Editing a nanobody against a TusA family sulfurtransferase

A protein surface that mixes charges, greasy side chains and exposed backbone poses an awkward chemical problem. Covering the greasy parts is favorable, but every polar group covered along with them loses its water and needs a new partner. The site on this target, a TusA family sulfurtransferase, was of that kind: a short strand bearing valine and leucine, with an aspartate at each end, an arginine nearby and a helix alongside.

The target sequence: MSNQNGSNQKGADQAGSFQPDTVLDASGLHCPLPLLKTKQALAVLAAGELLEVRSTDAGSWRDMASFTDQSTHTLEGREQRGDVYIYWIRKAQDARL

The starting nanobody: QVQLQESGGGLVQAGGSLRLSCTTSGFTGDHDADSWFRQAPGEEREFVGAIFAYNGRTDYADSVKGRFTISRDNAKNTFYLQMNSLKTEDTAVYYCAKGPLNIIPRTGKGGLYWGQGTQVTVSS

A model of the two together, with the target as the first chain:
Amino acid sequence: MSNQNGSNQKGADQAGSFQPDTVLDASGLHCPLPLLKTKQALAVLAAGELLEVRSTDAGSWRDMASFTDQSTHTLEGREQRGDVYIYWIRKAQDARL
Amino acid sequence: QVQLQESGGGLVQAGGSLRLSCTTSGFTGDHDADSWFRQAPGEEREFVGAIFAYNGRTDYADSVKGRFTISRDNAKNTFYLQMNSLKTEDTAVYYCAKGPLNIIPRTGKGGLYWGQGTQVTVSS
């Protein structure tokens, strides 16, 4: 018997969970540019800063998760708002990493 | 050498309008985000709005949404802040800023290039 759980987009209610220190809007750019721009942005952020990245490239959904998982940065959340994908990535606390 | 210069500040009555300009030089291509910040006496510099490279999308502080509009003329290396329905609390020194790599530090702390500021005074 399958569960009757509704599909809920966590964070879609916009409860103000994330307050970014820095914003990058990469909408309209295609793979690999959203990820490249994200890496460039993170390189110049101070440790512990929160980056909000916006993208309209569906491939960024997996790419941002894979990138952050292989890094010392933390993907604190992601969501889809219409055709825009939004990522909140925290710059690693140790700037040498 | 990069440079940003604001112009268009002045005295205006509440409910009035004013357009600020920021002329830039020394930047390669148009890969940067363009933004405006403001600072009232005794306050920290606060984000007003930004327009991003590539897509022209904009962000605004809640306090100015619907009243202020950022636009850009790349042929003139100039971007603008159109301020409508001005209020006395909009009185501040306004700074233009460019965010290299198409990013905007919302606190104003970070790798922004700044102009020297232009005074906007809104009288009641």
């Amino acid at each position: 018997m399958s569960n009757q759980n509704g599909s809920n987009q966590k964070g879609a209610d916009q409860a103000g969970s994330f307050q970014p220190d820095t914003v990058l809007d990469a909408s309209g750019l295609h793979c690999p540019l959203p990820l490249l721009k994200t890496k460039q942005a993170l390189a110049v952020l101070a440790a512990g800063e929160l980056l909000e990245v916006r993208s309209t490239d569906a491939g960024s959904w997996r790419d941002m998760a894979s990138f952050t998982d292989q890094s010392t940065h933390t993907l604190e959340g992601r969501e889809q708002r219409g055709d825009v994908y939004i990522y909140w990535i925290r710059k690693a606390q140790d700037a040498r990493l | 050498q990069v440079q940003l210069q604001e112009s268009g500040g002045g005295l205006v009555q509440a409910g009035g309008s004013l357009r600020l300009s920021c002329t830039t030089s020394g930047f390669t291509g148009d890969h940067d985000a363009d933004s405006w910040f403001r600072q009232a006496p005794g306050e920290e510099r606060e984000f007003v709005g930004a327009i991003f490279a590539y897509n022209g999308r904009t962000d605004y502080a809640d306090s100015v949404k619907g009243r202020f509009t950022i636009s850009r003329d790349n042929a003139k290396n100039t971007f603008y802040l159109q301020m409508n329905s001005l209020k006395t609390e909009d009185t501040a020194v306004y700074y233009c800023a460019k965010g290299p790599l198409n990013i905007i530090p919302r606190t104003g702390k970070g790798g922004l290039y700044w102009g020297q500021g232009t005074q906007v005074t809104v009288s009641s």

Residues are numbered sequentially along each chain, not by an antibody scheme. All structures and outcomes here were computed with a structural model, so they are plausible but untested by experiment.

The nanobody started out using two loops. CDR2 gathered around the target's D25 and S27, while CDR3 lay along target residues D21 to D25 and reached the helix at Q40 and V44. A script chose the edits, making each variant from the running best, which at first was the starting design.

The first variant was N55Y+T107E. In CDR2, N55 had hydrogen-bonded to the target's D25 and to the backbone of D25 and S27, while T107 in CDR3 only grazed the target's D21. Predicted binding was far weaker, and the nanobody could not be placed reliably. Tyrosine probably could not reproduce the compact amide's hydrogen bonds, and glutamate may have repelled D21.

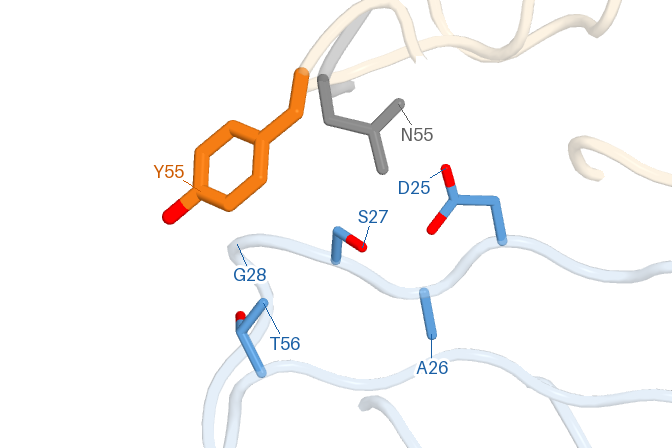
N55Y near target residues D25, A26 and S27, with the old side chain in gray, the new one in orange and the target's residues in blue. These views use one predicted model apiece and draw its polar contacts as dashes; only those that persist from model to model count as bonds in the text.

F52V+D59M changed two CDR2 residues. F52 had rested on the target's V23 and D25, and D59 had formed a salt bridge with the target's R54. This was a much poorer predicted binder, with no dependable placement. Valine offers less surface than an aromatic ring and methionine has no charge, so either edit could have been costly.

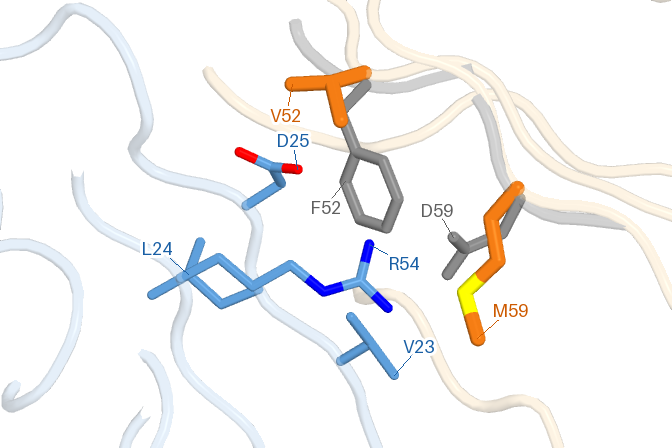
F52V+D59M, laid onto the earlier design's pose, beside target residues V23, D25 and R54.

In CDR3, P105E+R106L replaced a proline that brushed the target's D21 and T22, and an arginine that lay against D21 and V23, sharing a backbone hydrogen bond with D21 but sitting near the like-charged target R54. The pair was expected to hurt badly. No clear binding geometry emerged. Losing proline's stiffness, or adding acid near D21, may have outweighed any relief of repulsion.

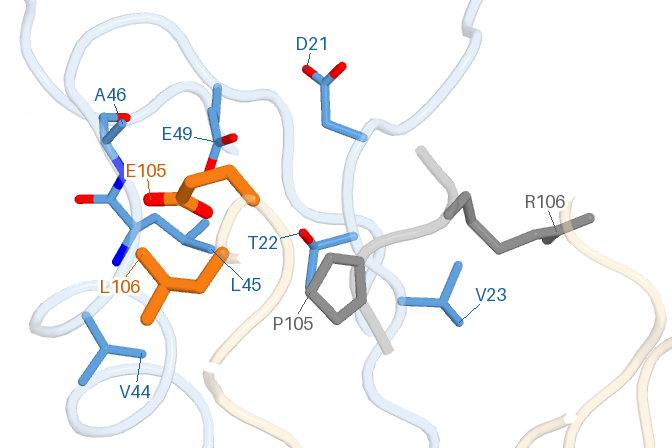
P105E+R106L, overlaid on the earlier pose, with target residues D21, T22 and V23.

R57Q+I104T altered both loops. R57 had leaned on the target's D25 and S27, and I104 had paired backbone to backbone with the target's V23. The edits were predicted to destabilize the complex severely, leaving its arrangement uncertain. Threonine can make the same backbone bond, so the cause may have been altered side-chain packing at either position.

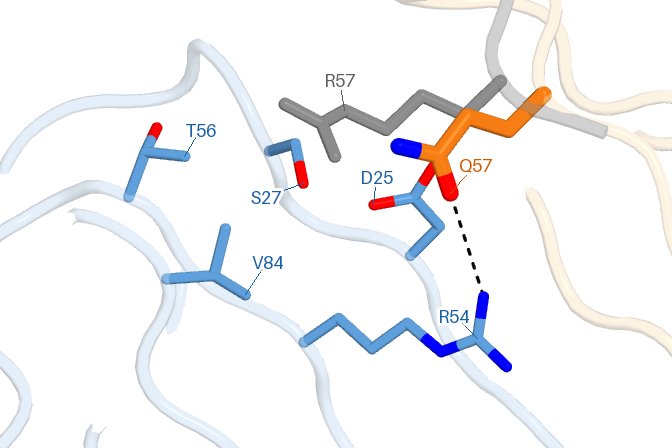
R57Q beside target residues D25, S27 and R54.

A53W+R106Y put aromatic rings in place of A53, which scarcely reached the target's D25 from CDR2, and R106, the neighbor of target D21 and V23. Predicted binding fell sharply, and the new contacts could not be trusted. Tryptophan may have been too large for an alanine's space, though the tyrosine could also have been responsible.

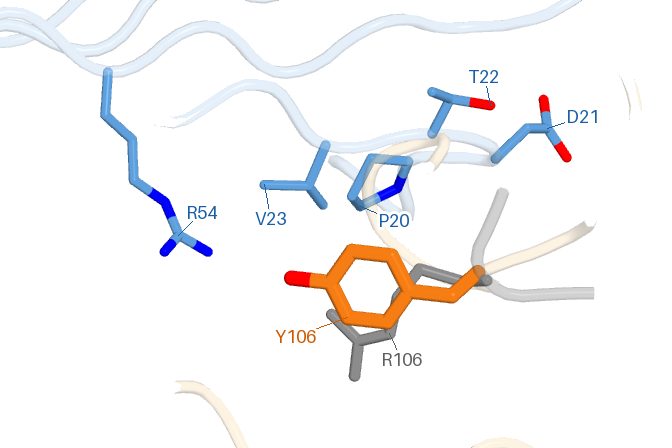
R106Y, laid onto the earlier pose, near target residues D21, V23 and R54.

R106Y+K109Y combined the same edit beside target D21 and V23 with one at K109, a CDR3 residue without a lasting target contact. The result was a far poorer predicted binder that had no well-defined position on the target. All three variants lacking R106 had now fared badly, hinting that the arginine was useful, although each carried a second edit.

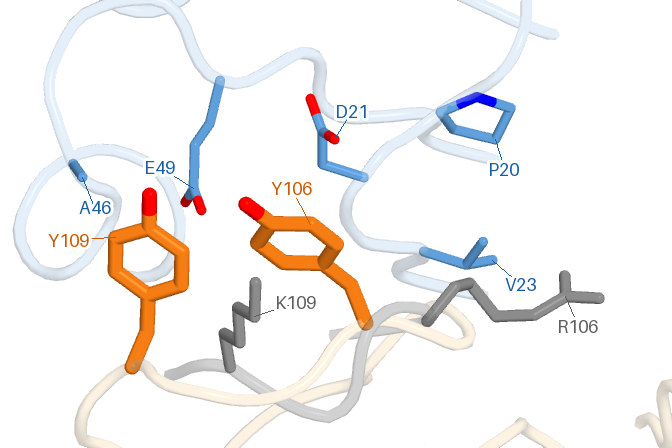
R106Y+K109Y, superimposed on the earlier pose, with target residues D21, V23 and E49.

H31L+R57N changed H31 in CDR1, which had no regular contact with the target, and R57, which lay over the target's D25 and S27. Predicted binding was stronger, and this became the running best. N57 gave up S27 but stayed against D25 and formed a hydrogen bond to it, while L31 made no steady contact. A short amide suits a nearby carboxylate, making N57 the more visible explanation, but the edits were not tested separately.

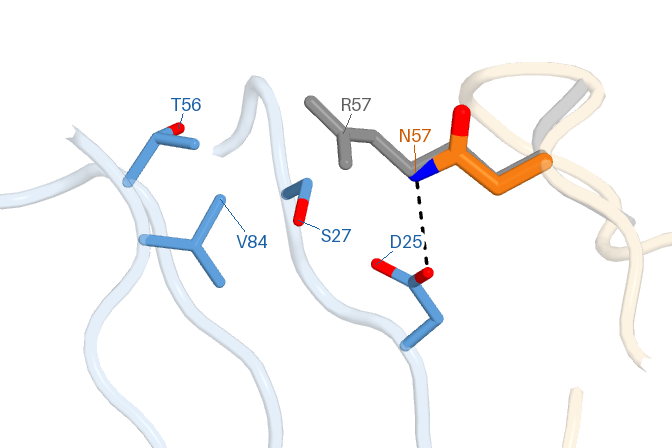
R57N beside target residues D25 and S27.

With H31L+R57N carried forward, the next variant was F52W+L101R. F52 now covered the target's V23, L24 and D25, and L101 in CDR3 sat against Q40 and V44 on the target helix. The combination was expected to hurt greatly. W52 kept V23 and D25 but not L24, and R101 hardly reached the helix. The binder's Y54 also traded its hydrogen bond to target K37 for one to the D25 backbone. Replacing a greasy helix contact with a charged side chain was a plausible cost.

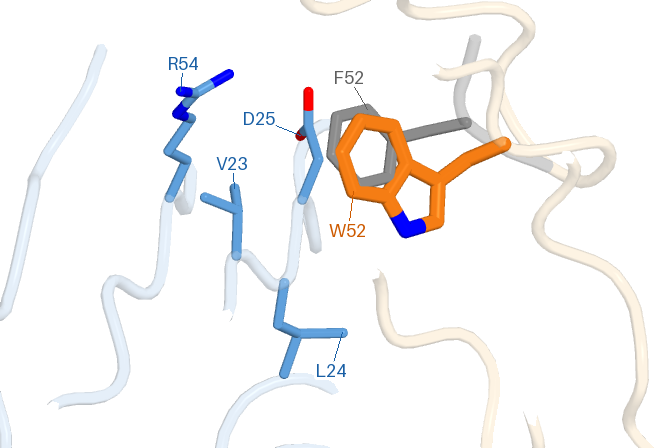
F52W with target residues V23, L24 and D25.

L101W+I104L edited the same leucine on target Q40 and V44, along with the backbone partner of target V23. Predicted binding was much weaker. L104 kept the backbone bond, but W101 held only V44. Although the binder's T107 settled against target D21, its F52 lost target L24 and its Y54 lost target K37. A bulky ring at the helix, or a reshaped side chain at 104, may have shifted the whole fit.

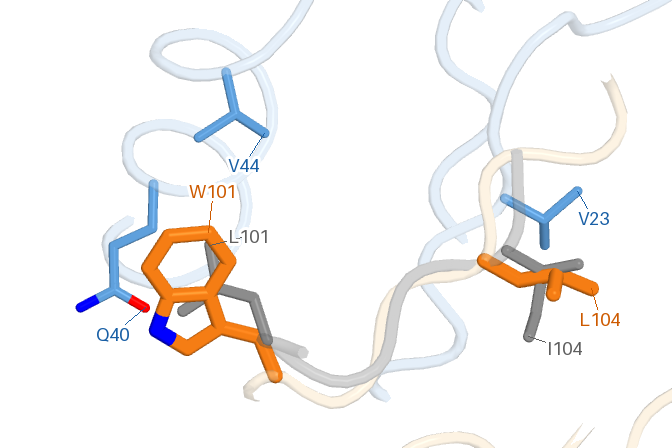
L101W+I104L with target residues V23, Q40 and V44.

P105A+T107I replaced two residues that had only skimmed the target, P105 at D21 and T22, and T107 at D21. These edits were predicted to destabilize the complex greatly. The binder's I107 and K109 both came to rest on D21, but F52 left target L24 and N55 lost its bond to the target's D25 backbone. Isoleucine offers an aspartate no polar partner, and removing proline may have loosened the loop.

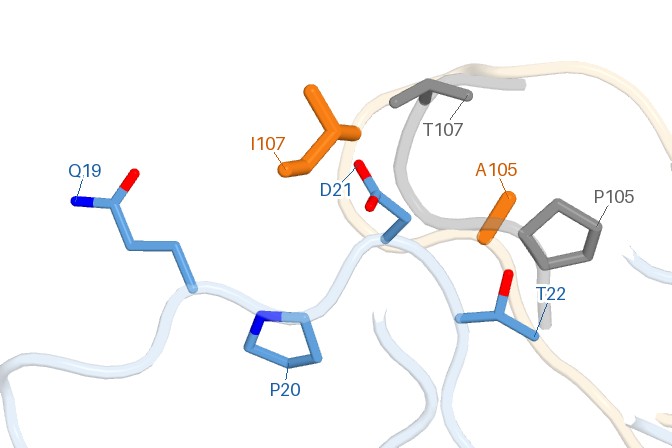
P105A+T107I near target residues Q19, P20, D21 and T22.

G99D+T107R changed G99, a CDR3 residue with no consistent target contact, and again T107 at the fringe of target D21. This was a better predicted binder and took over as the running best. R107 lay against D21, formed a salt bridge and a backbone hydrogen bond with it, and bonded to the backbone of target Q19. D99 found no steady partner on the target, and F52 slipped off target L24. Pairing opposite charges probably helped, though D99 could have influenced the loop's shape.

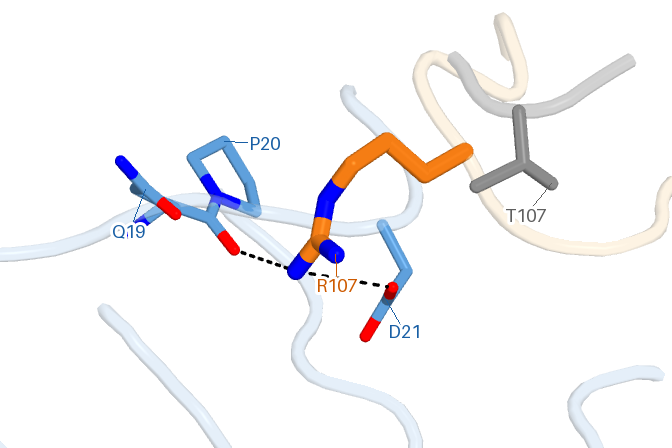
T107R near target residues Q19, P20 and D21.

On that four-edit background came F52N+R106K. F52 had covered the target's V23 and D25, while R106 touched V23 and bonded to the backbone of target D21. Predicted binding dropped steeply. K106 kept the arginine's contacts, whereas N52 bonded to the D25 backbone but abandoned V23. The binder's Y54 gained contact with target A26 but lost its bond to target K37, and N55 lost its D25 backbone bond. As with valine earlier, a small residue at 52 may have covered too little of the strand.

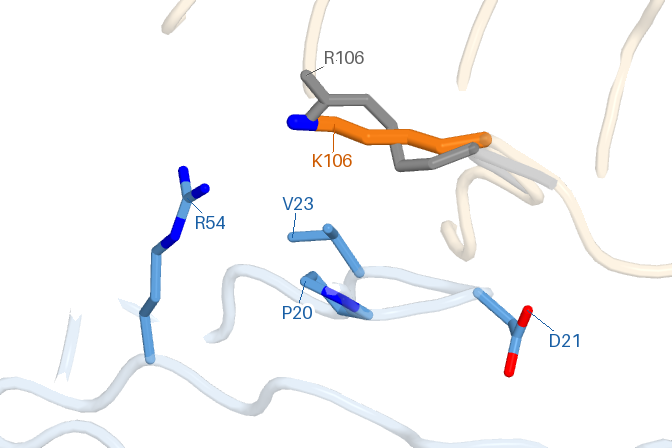
R106K beside target residues D21, V23 and R54.

D34L+F52W paired an edit at D34 in CDR1, which had no stable target contact, with a change to the ring over target V23 and D25. The pair was predicted to stabilize the complex, and both edits joined the running best. W52 kept both contacts, and L34 made no steady one. Elsewhere, L31 reached target L29 and L101 gained contact with target Q40, while Y54 let go of target K37 and N55 lost its D25 backbone bond. Tryptophan was evidently acceptable here, casting suspicion on L101R in the earlier pairing, though the background differed and the gain could not be divided between the two edits.

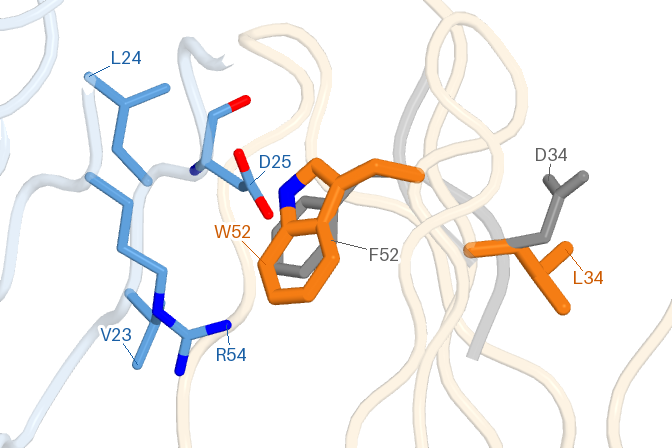
D34L+F52W with target residues V23, L24, D25 and R54.

A53W+L112A edited CDR2 and CDR3 residues that had no persistent target contact in the new running best. It was a far poorer predicted binder. Neither replacement engaged the target, so the contacts did not explain the loss.

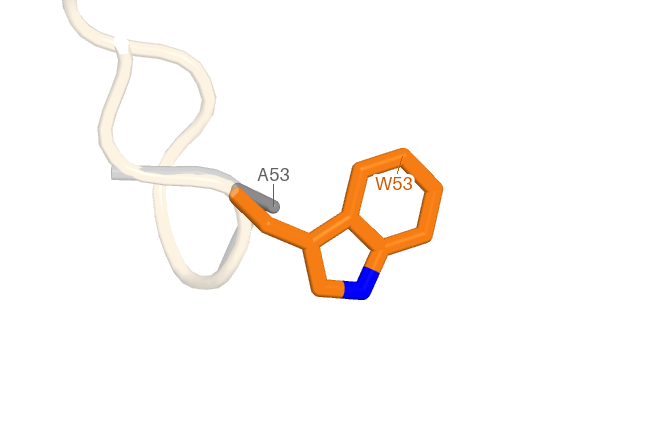
A53W, with no target residue close enough to be drawn.

R107K+G111Y exchanged the arginine salt-bridged to target D21 and a CDR3 glycine that lacked a steady target contact. Predicted binding was weaker. K107 kept the salt bridge, Y111 stayed unengaged, W52 gained target L24, and R106 was no longer close to target R54. Those changes looked harmless or favorable and left the outcome unexplained.

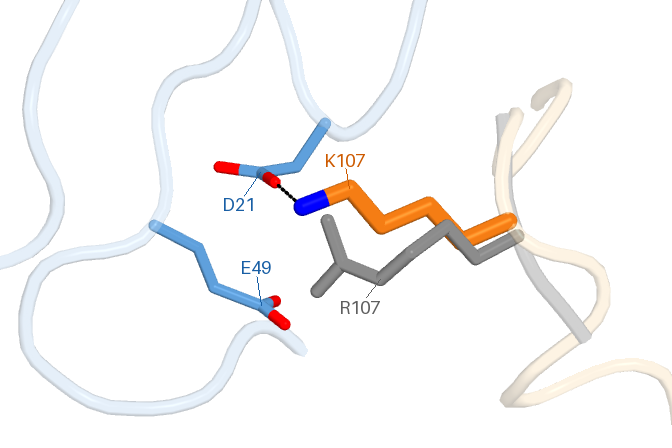
R107K, from R107K+G111Y, with target residues D21 and E49.

In A33T+R107K, the same swap of target D21's partner came with an edit at A33, a CDR1 residue with no regular target contact. This combination was expected to hurt. Neither new residue held on to the target, and L101 lost target Q40. The missing salt bridge may have contributed here, though the previous variant had slipped even with it intact.

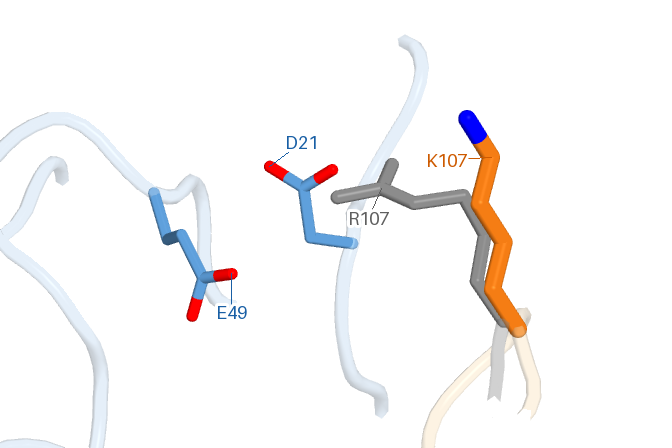
R107K, from A33T+R107K, with target residues D21 and E49.

R107K+L112A again replaced the arginine paired with target D21, together with a leucine outside the steady interface. The variant was a poorer predicted binder. Lysine preserved the salt bridge and A112 added no contact, but the binder's I103 lost A41 on the target helix, perhaps reflecting a small shift in CDR3.

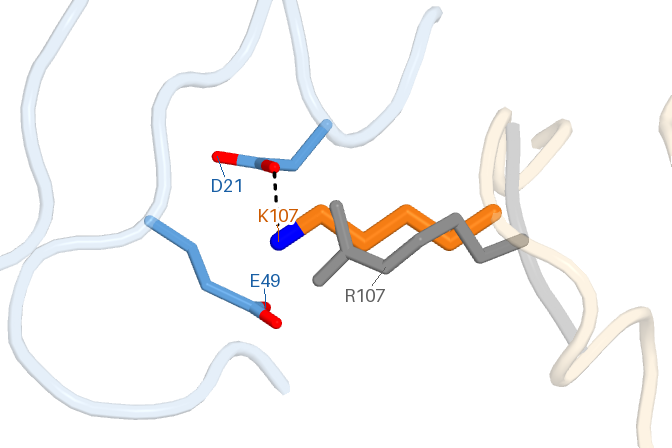
R107K, from R107K+L112A, with target residues D21 and E49.

P100T+R107K changed a CDR3 proline without a lasting target contact, as well as the arginine bridging to target D21. The edits were predicted to destabilize the complex. T100 made no steady contact, and K107 only grazed D21. Lysine had now lost with four different companions, suggesting that arginine's longer reach and broader hydrogen-bonding head mattered beyond charge alone.

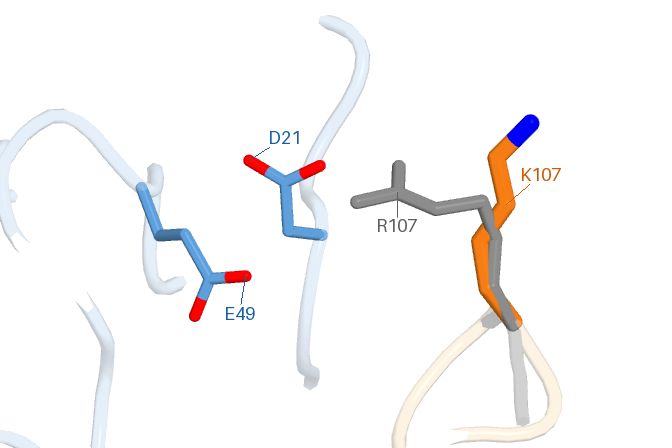
R107K, from P100T+R107K, with target residues D21 and E49.

L101R+G110A replaced the leucine on the target's Q40 and V44, and a CDR3 glycine with no consistent target contact. Predicted binding was far weaker. R101 kept V44 but lost Q40, and A110 gained nothing. Every replacement of L101 had reduced contact with Q40 and accompanied a large loss, so leucine's size and greasiness probably suited this patch of helix.

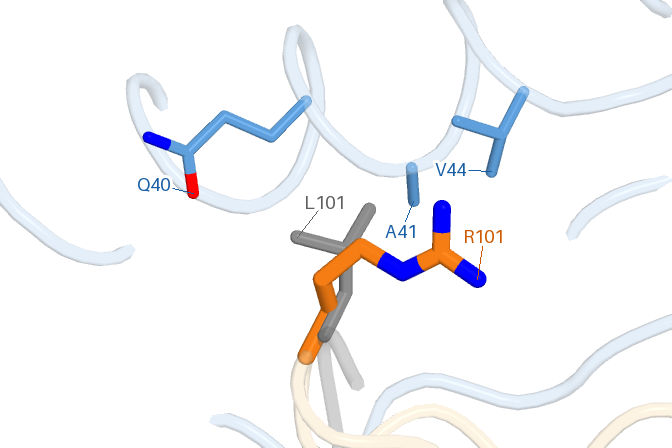
L101R against target residues Q40, A41 and V44.

The overall best design carried H31L+D34L+F52W+R57N+G99D+T107R. It was a far better predicted binder than the start, and its interface was modelled with confidence.

Its sequence: QVQLQESGGGLVQAGGSLRLSCTTSGFTGDLDALSWFRQAPGEEREFVGAIWAYNGNTDYADSVKGRFTISRDNAKNTFYLQMNSLKTEDTAVYYCAKDPLNIIPRRGKGGLYWGQGTQVTVSS

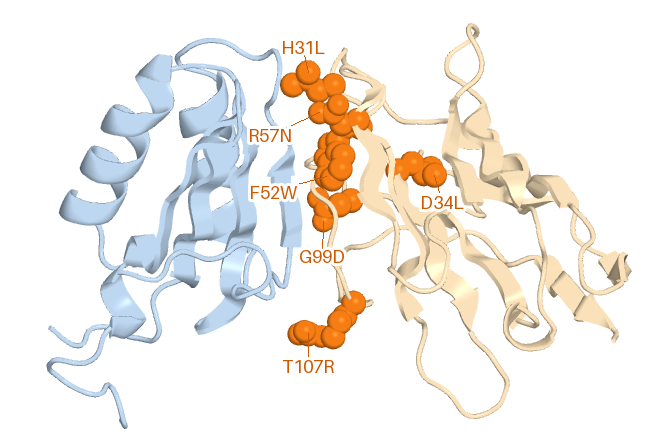
The whole final complex, with the target in pale blue, the binder in pale orange and the side chains that differ from the start as orange spheres.

For this target, the predictions favored a binder that gave each charged group a suitable partner. Short amides at binder positions 55 and 57 hydrogen-bonded to target D25, arginine at 107 paired with target D21, and aspartate at 59 paired with target R54. The target's backbone was engaged too, at V23 and D21 by the backbone of binder I104 and R106, and at D25 by binder Y54. Around these polar contacts, the favored design placed a large aromatic at 52 over target V23 and D25, isoleucine at 103 against target T22, L24 and A41, leucine at 101 on target Q40 and V44, and leucine at 31 on target L29 and K37.

Because edits always came in pairs, the cautions about single positions remained inferences. On the binder, the predictions disfavored small residues at 52, tryptophan at 53, tyrosine at 55, arginine or tryptophan at 101, and replacing P105 or R106. At 107, they favored arginine over an acidic or greasy side chain, and even over lysine.